# Mutating a minibinder against a Chromatiaceae gamma-glutamylcyclotransferase family protein

The target is a gamma-glutamylcyclotransferase family protein from Chromatiaceae.

Target sequence: MRQRVFVYGTLLRGEVNHHLLAQAEFLGSHRTAACFSLYLLRAYPGAVRGGATAIRGEVYAVDHAGLRRLDRLEDYPALYDRRLLATPYGRAWIYLFRGSVRDRPLIPGGDWRSFAADPDSIRAAGVRRARDPKTRGPLLGDASRKTDAQRSDAEPVRSSV

Starting binder: MLSEEELDKLADEMEEVVEEFFKKLGPEAKETRRQFFSNPFFYRKGLKTFYKLRKNREAFEKYLRKVAKELRQ

Structure prediction before any mutation:
């Protein structure tokens, strides 16, 4: 059975984790309703509900094994939860960050790809060396915080399933 | 439990150790390093492991070799 996933960060085409979608069918680009916020979590982004940002992303069809690989990447359900989102291609899972975003930078325009490729992300290059490598996006690929895992006052992060 | 500030400091320390580790492995490990920092699962597991092994750098580097092997799959 195939399900749909809306991705908006390191899984996008040209981004470091896109290989996890190598067997997935690309359905198309999509921008969500303006009811989210997108935060930089050291080396990867996290979307949360309740802001005024439309998140730019891509929708893929994945099989059961594909969805399990994405769930592992996102440390679902401990680090990210997922919810169904309406898209022109049908309802798709969006991963939503469960930790605190206090003091985390917003990613402008809900657009990870542009943020990661922007030369002004050079200030974030020190962050990028601390968080993630430089090969995503065009030339500068600038591209995770522990605080999010520990801010779940309920339970520590389940590290593997 | 560690505060947010303590966790950020711990993450900074771990990232320095991880950077040095991958740098010693040479340029062929560049993609594996990138995947470590951009993979929420391995990053968070790495941080928890680093905290547990913060007094034993050799043990943490052994853990990193295991993770690097897994990431190359």
């Amino acid at each position: 059975m195939r399900q749909r996933v809306f991705v908006y960060g390191t899984l996008l085409r040209g981004e470091v984790n896109h290989h996890l979608l190598a067997q997935a069918e690309f359905l198309g680009s999509h921008r969500t309703a303006a009811c989210f916020s997108l935060y930089l979590l050291r080396a990867y982004p996290g979307a949360v509900r309740g802001g005024a940002t439309a998140i730019r992303g891509e929708v893929y069809a994945v099989d059961h094994a594909g969805l399990r690989r994405l769930d592992r990447l996102e440390d679902y359900p401990a680090l990210y939860d997922r919810r169904l989102l309406a898209t022109p291609y049908g309802r798709a899972w969006i991963y939503l960050f469960r930790g605190s975003v206090r003091d985390r930078p917003l990613i402008p325009g809900g657009d990870w790809r542009s943020f990661a490729a922007d030369p002004d992300s050079i200030r974030a290059a020190g962050v990028r060396r601390a968080r993630d490598p430089k090969t995503r996006g065009p030339l500068l690929g600038d591209a995770s915080r522990k605080t999010d895992a520990q801010r779940s006052d309920a339970e520590p992060v389940r590290s593997s399933v | 439990m560690l505060s947010e500030e303590e966790l950020d400091k711990l993450a900074d320390e771990m990232e320095e150790v991880v950077e040095e580790f991958f740098k010693k492995l040479g340029p062929e490990a560049k993609e594996t390093r990138r995947q470590f920092f951009s993979n929420p699962f391995f990053y968070r597991k790495g941080l928890k492991t680093f905290y547990k092994l913060r007094k034993n750098r050799e043990a943490f580097e052994k853990y990193l070799r295991k993770v690097a092997k897994e990431l190359r799959q």

All structures and outcomes here come from a structural model, so treat them as plausible predictions that no experiment has checked.

## F37K

F37, in the binder's second helix, only grazes target A43 and Y44. With lysine here, predicted affinity is higher, and this mutant becomes the working design. The binder shifts, but K37 brushes the same residues just as lightly, so the contacts don't explain the gain.

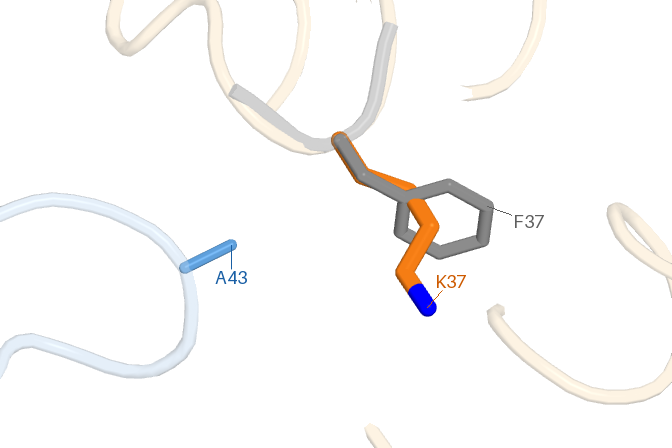
F37K near target A43, with the old binder laid onto the new pose, the old side chain gray, the new one orange and the target blue. Here and below, any dashes link polar atoms that lie close in one sampled model; a bond that most other predictions lack is treated as absent in the text.

## R44E+L47I

In helix 3, binder R44 forms a salt bridge with target D75 and rests against target L79, while binder L47 has no steady contact. Computed binding goes down sharply, and both mutations are dropped. The model cannot place this mutant reliably. An acid facing D75 is the likely problem, though L47I may contribute.

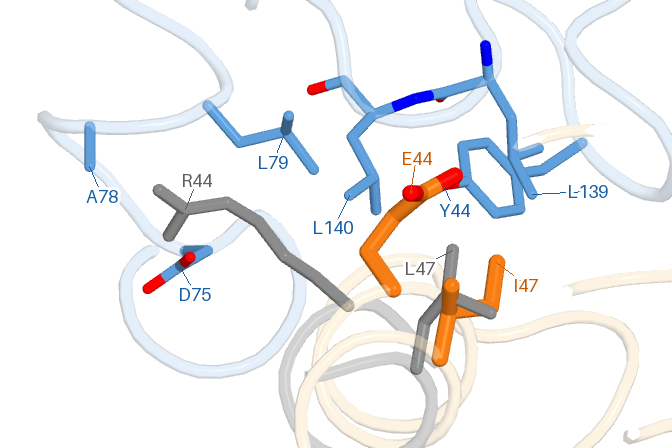
R44E+L47I overlaid on the earlier pose, near target D75 and L79.

## A11K

A11, in binder helix 1, sits against target R42. Lysine is predicted to weaken binding greatly, so alanine stays. No dependable pose emerges, plausibly because a long, positive side chain crowds and repels the arginine.

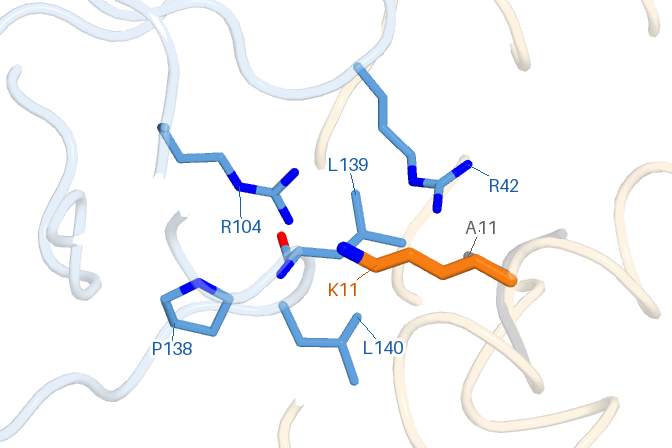
A11K overlaid on the earlier pose, near target R42 and R104.

## Q35L

Binder Q35 lies in helix 2, against target V16. The leucine mutant outperforms the working design in silico and replaces it. L35 still touches V16 in a shifted pose, and a nonpolar side chain probably suits that valine better than an amide does.

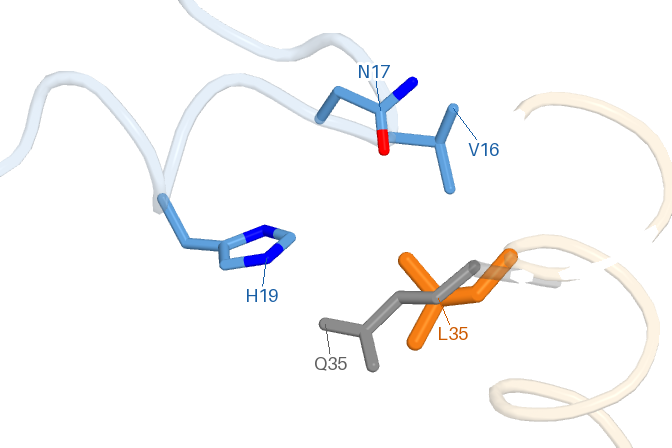
Q35L with target V16, N17 and H19.

## E31R+S38A

Also in helix 2, binder E31 skims target V16, and binder S38 makes a backbone hydrogen bond to target N17. Computed binding goes up, and both mutations join the working design. The pose shifts, R31 hydrogen-bonds to target H19, and A38 keeps the backbone bond, which needs no hydroxyl. Arginine's reach to H19 may explain the gain, but neither mutation is tested alone.

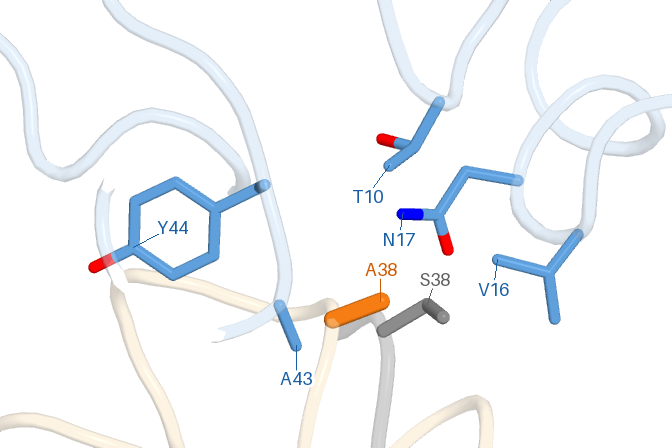
S38A with target V16, N17 and Y44.

## R31V+R34I

Binder R31 now bonds to target H19, while R34, a helical turn away, leans on target V16. Predicted affinity is far lower for this pair, so both arginines stay. The model finds no convincing placement. Valine cannot supply the H19 bond, and two beta-branched residues may also destabilize the helix.

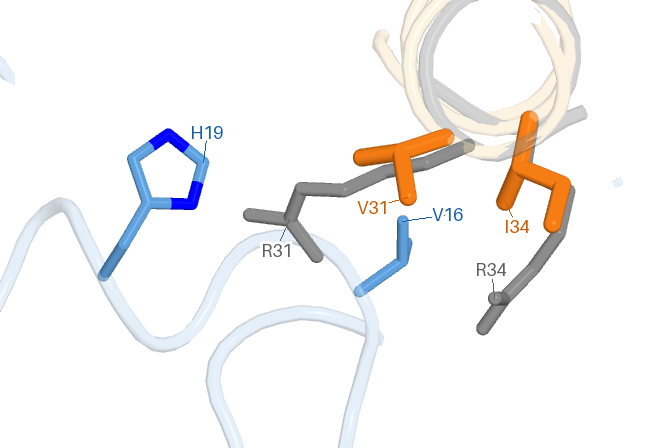
R31V+R34I overlaid on the earlier pose, near target V16 and H19.

## F41G+Y51E

In helix 3, binder F41 lies against target R72 and D75 and shares a backbone-to-backbone hydrogen bond with target L73. Binder Y51 has no lasting contact. The mutant badly underperforms in silico and is discarded. G41 keeps the backbone bond in a shifted pose, but the ring's packing is gone, and E51 finds no steady partner. Lost packing and glycine's flexibility are likely causes, though Y51E cannot be excluded.

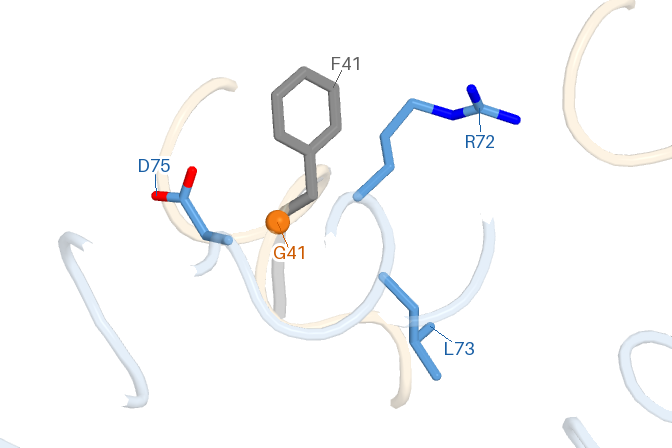
F41G with target R72, L73 and D75.

## E5F

Binder E5, in helix 1, makes no consistent target contact. Computed binding is essentially unchanged with phenylalanine, and the working design keeps E5. Although the pose moves, F5 doesn't engage the target either, which probably explains the tolerance.

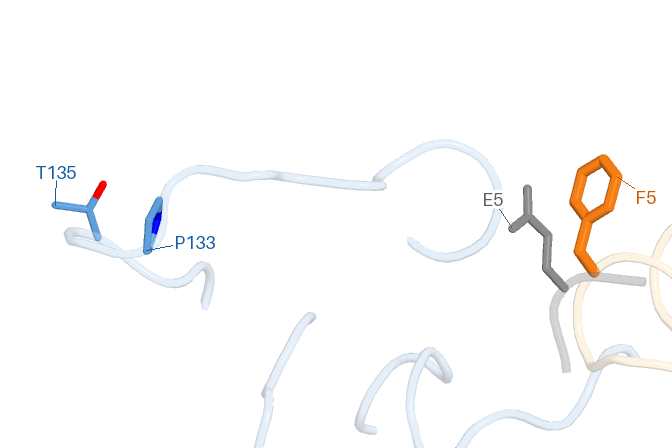
E5F with target P133 and T135.

## E4L+R34Y

In helix 1, binder E4 forms a salt bridge with target R102 and touches target R136, while binder R34 meets target V16. The pair is predicted to weaken binding substantially and is not kept. In the altered pose, L4 touches target S100 and R102, and Y34 touches target V16 and V157. The salt bridge is gone, as is binder R31's bond to target H19, suggesting that the new packing cannot make up for these polar contacts.

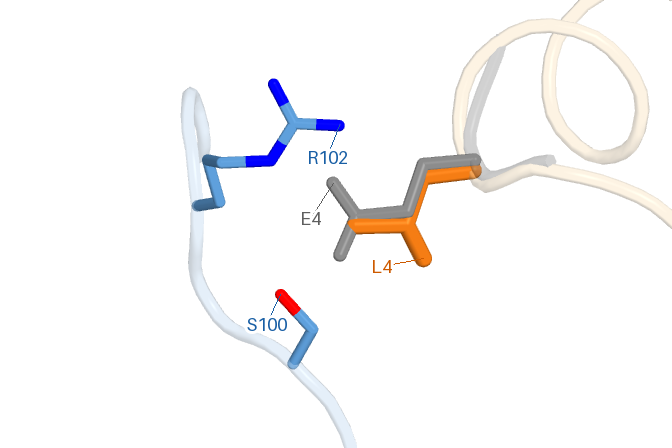
E4L near target S100 and R102, with the old binder laid onto the new pose.

## L7Y

Binder L7, in helix 1, rests on target L140. Tyrosine leaves predicted affinity about level, so leucine stays. As the binder shifts, Y7 hydrogen-bonds to the backbone of target P156 and lies against P156 and V157. Target R42 gains a hydrogen bond from binder Y43 but loses its backbone hydrogen bond with binder D8, so the changes may simply cancel.

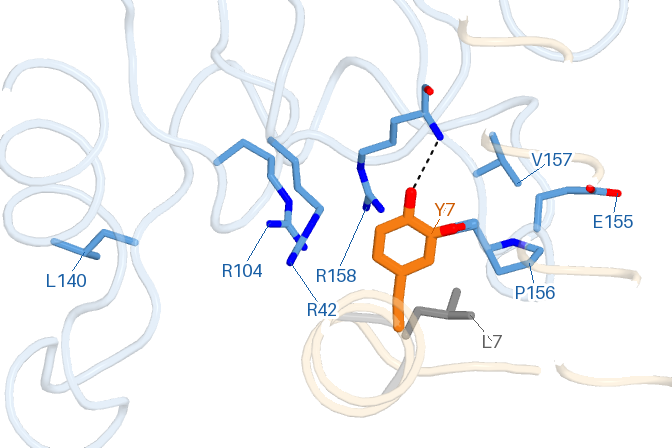
L7Y with target R42, L140, P156 and V157.

## D8Q

From helix 1, binder D8 forms salt bridges with target R42 and R104, makes a backbone hydrogen bond to R42 and touches target T135. With glutamine, computed binding goes down steeply, and D8 is retained. Q8 keeps the backbone bond and has another hydrogen bond to R42 in a shifted pose, but the salt bridges and the T135 contact disappear. A neutral amide seems a poor substitute for an acid beside these arginines.

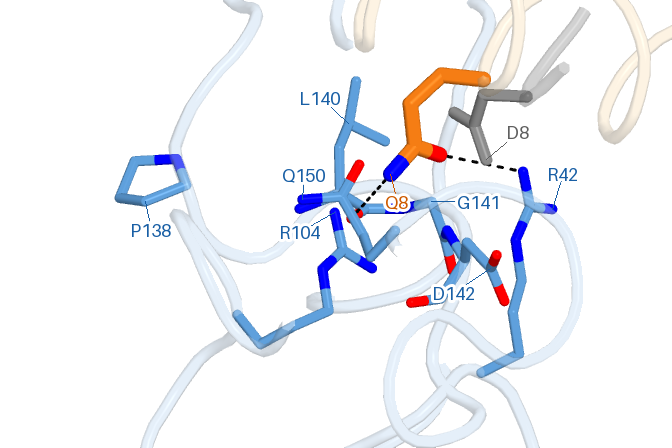
D8Q with target R42 and R104.

## F41G+R44W

Binder F41 covers target R72 and D75, and binder R44 pairs with that same aspartate. Predicted affinity is much lower, and the working design stands. The binder repositions, with G41 holding the backbone bond to target L73 and W44 touching target L79 and V161. Tryptophan apparently cannot offset the missing phenyl ring and salt bridge. Both F41G mutants fare poorly, which implicates that mutation without isolating it.

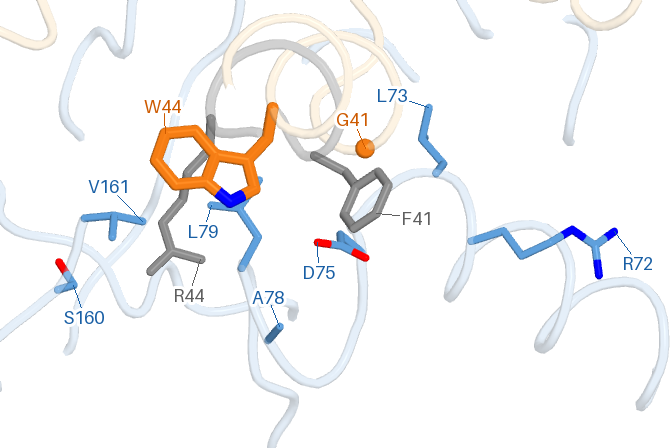
F41G+R44W with target R72, D75, L79 and V161.

## D8S

This mutation puts serine in place of the binder aspartate that bridges target R42 and R104. It underperforms in silico, though less severely than D8Q, and is dropped. The pose shifts, and S8 hydrogen-bonds to R42 as Q8 does, again without salt bridges. Two neutral replacements of different sizes both lose ground, which points to charge as the important feature.

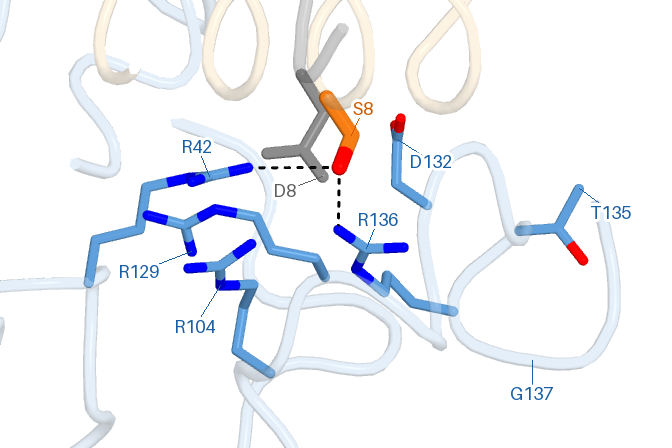
D8S with target R42, R104 and T135.

## E4K+R34M

Binder E4 pairs with target R102 and contacts target R136, and binder R34 lies against target V16. Computed binding goes down markedly, so neither mutation carries forward. There is no trustworthy pose to inspect. Lysine probably repels the target arginines, but both E4 mutants also alter R34, so the effects can't be separated.

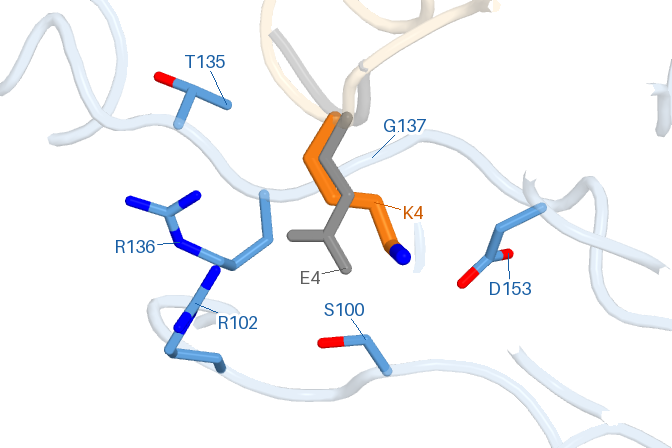
E4K overlaid on the earlier pose, near target R102 and R136.

## E15R

Further along helix 1, binder E15 makes another salt bridge to target R42. Reversing its charge is predicted to weaken binding drastically, and glutamate stays. The model settles on no clear arrangement, consistent with an attraction turning into repulsion.

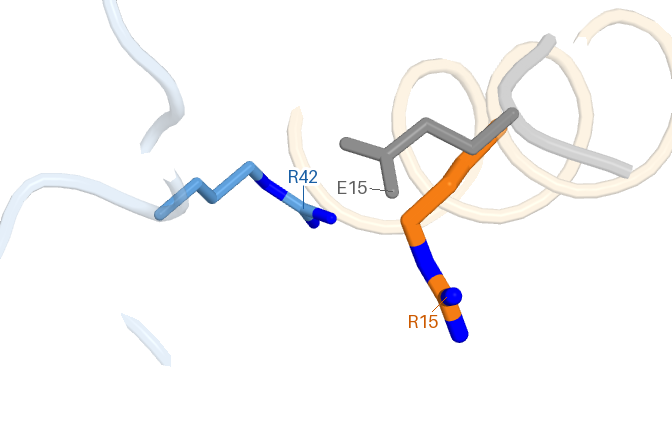
E15R overlaid on the earlier pose, beside target R42.

## M1Y+D12E

The binder's N-terminal M1 touches target E155, and its D12, in helix 1, forms a salt bridge with target R42. This mutant underperforms by a wide margin in silico and is set aside. Its placement is uncertain, so contacts offer no explanation. D12E preserves charge, leaving its extra length or the tyrosine's bulk as possible causes.

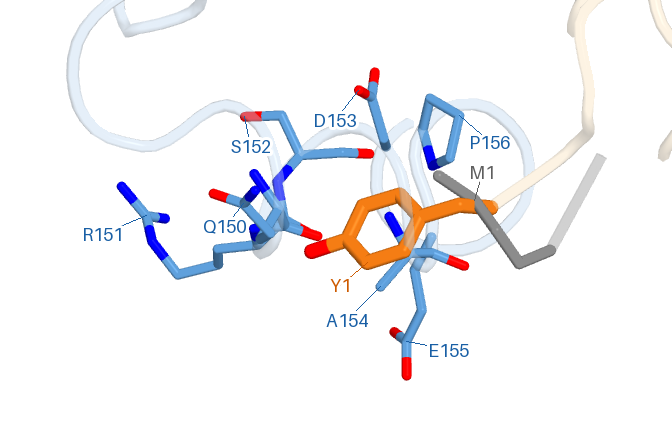
M1Y overlaid on the earlier pose, near target E155 and P156.

## L2V+N39V

Binder L2 has no stable target contact, while N39, in the loop between helices 2 and 3, nestles against target L73. With both changed to valine, predicted affinity is far lower, and the mutant is rejected. No reliable pose results. Asparagine may support a turn that valine fits poorly, although L2V could also matter.

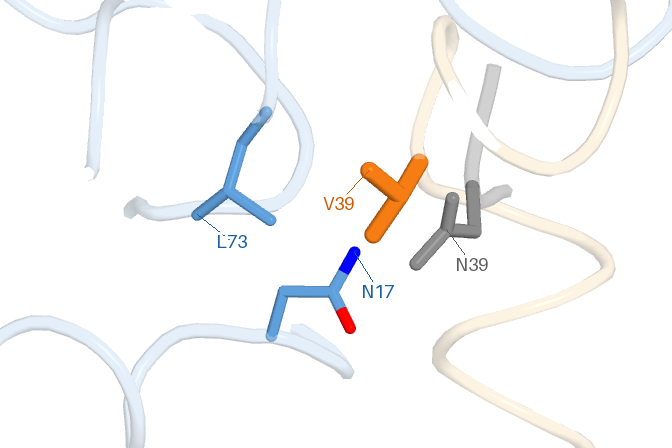
N39V with target N17 and L73.

## The final design and what this target wants

The best design is E31R+Q35L+F37K+S38A, with a confidently modelled interface and far higher predicted affinity than the starting binder.

Final sequence: MLSEEELDKLADEMEEVVEEFFKKLGPEAKRTRRLFKANPFFYRKGLKTFYKLRKNREAFEKYLRKVAKELRQ

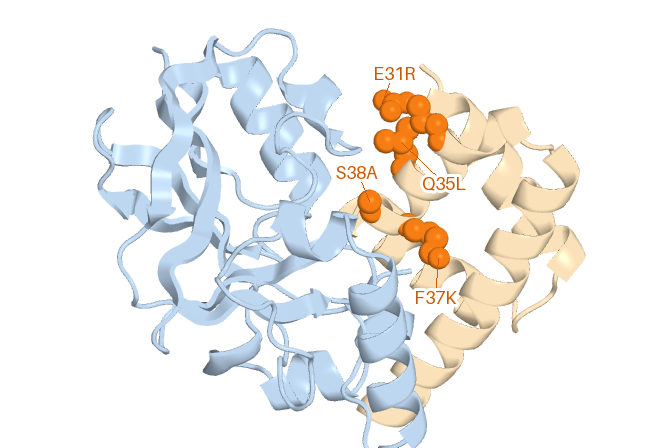
The final complex, with the target pale blue, the binder pale orange and side chains that differ from the start as orange spheres.

The predictions favor an acidic face on binder helix 1: D8, D12 and E15 around target R42, D8 also reaching target R104, and E4 paired with target R102. Single mutations give the clearest warnings here, against neutralizing D8 or putting a positive charge at position 11 or 15.

On helix 2, which holds every retained mutation, they favor nonpolar L35 and the long R34 side chain against target V16. They also favor the combination of R31, hydrogen-bonding to target H19, and a small A38 beside target N17. Lysine is preferred to phenylalanine at 37, for unclear reasons.

Around helix 3, the favored design has N39 and P40 against target L73, aromatic F41 over target R72 and D75, and positive R44 paired with D75. Evidence here comes only from double mutants, but it argues against valine at 39, glycine at 41 and giving up the charge at 44. Across the interface, mutants that trade a salt bridge for new packing are predicted to bind much more weakly.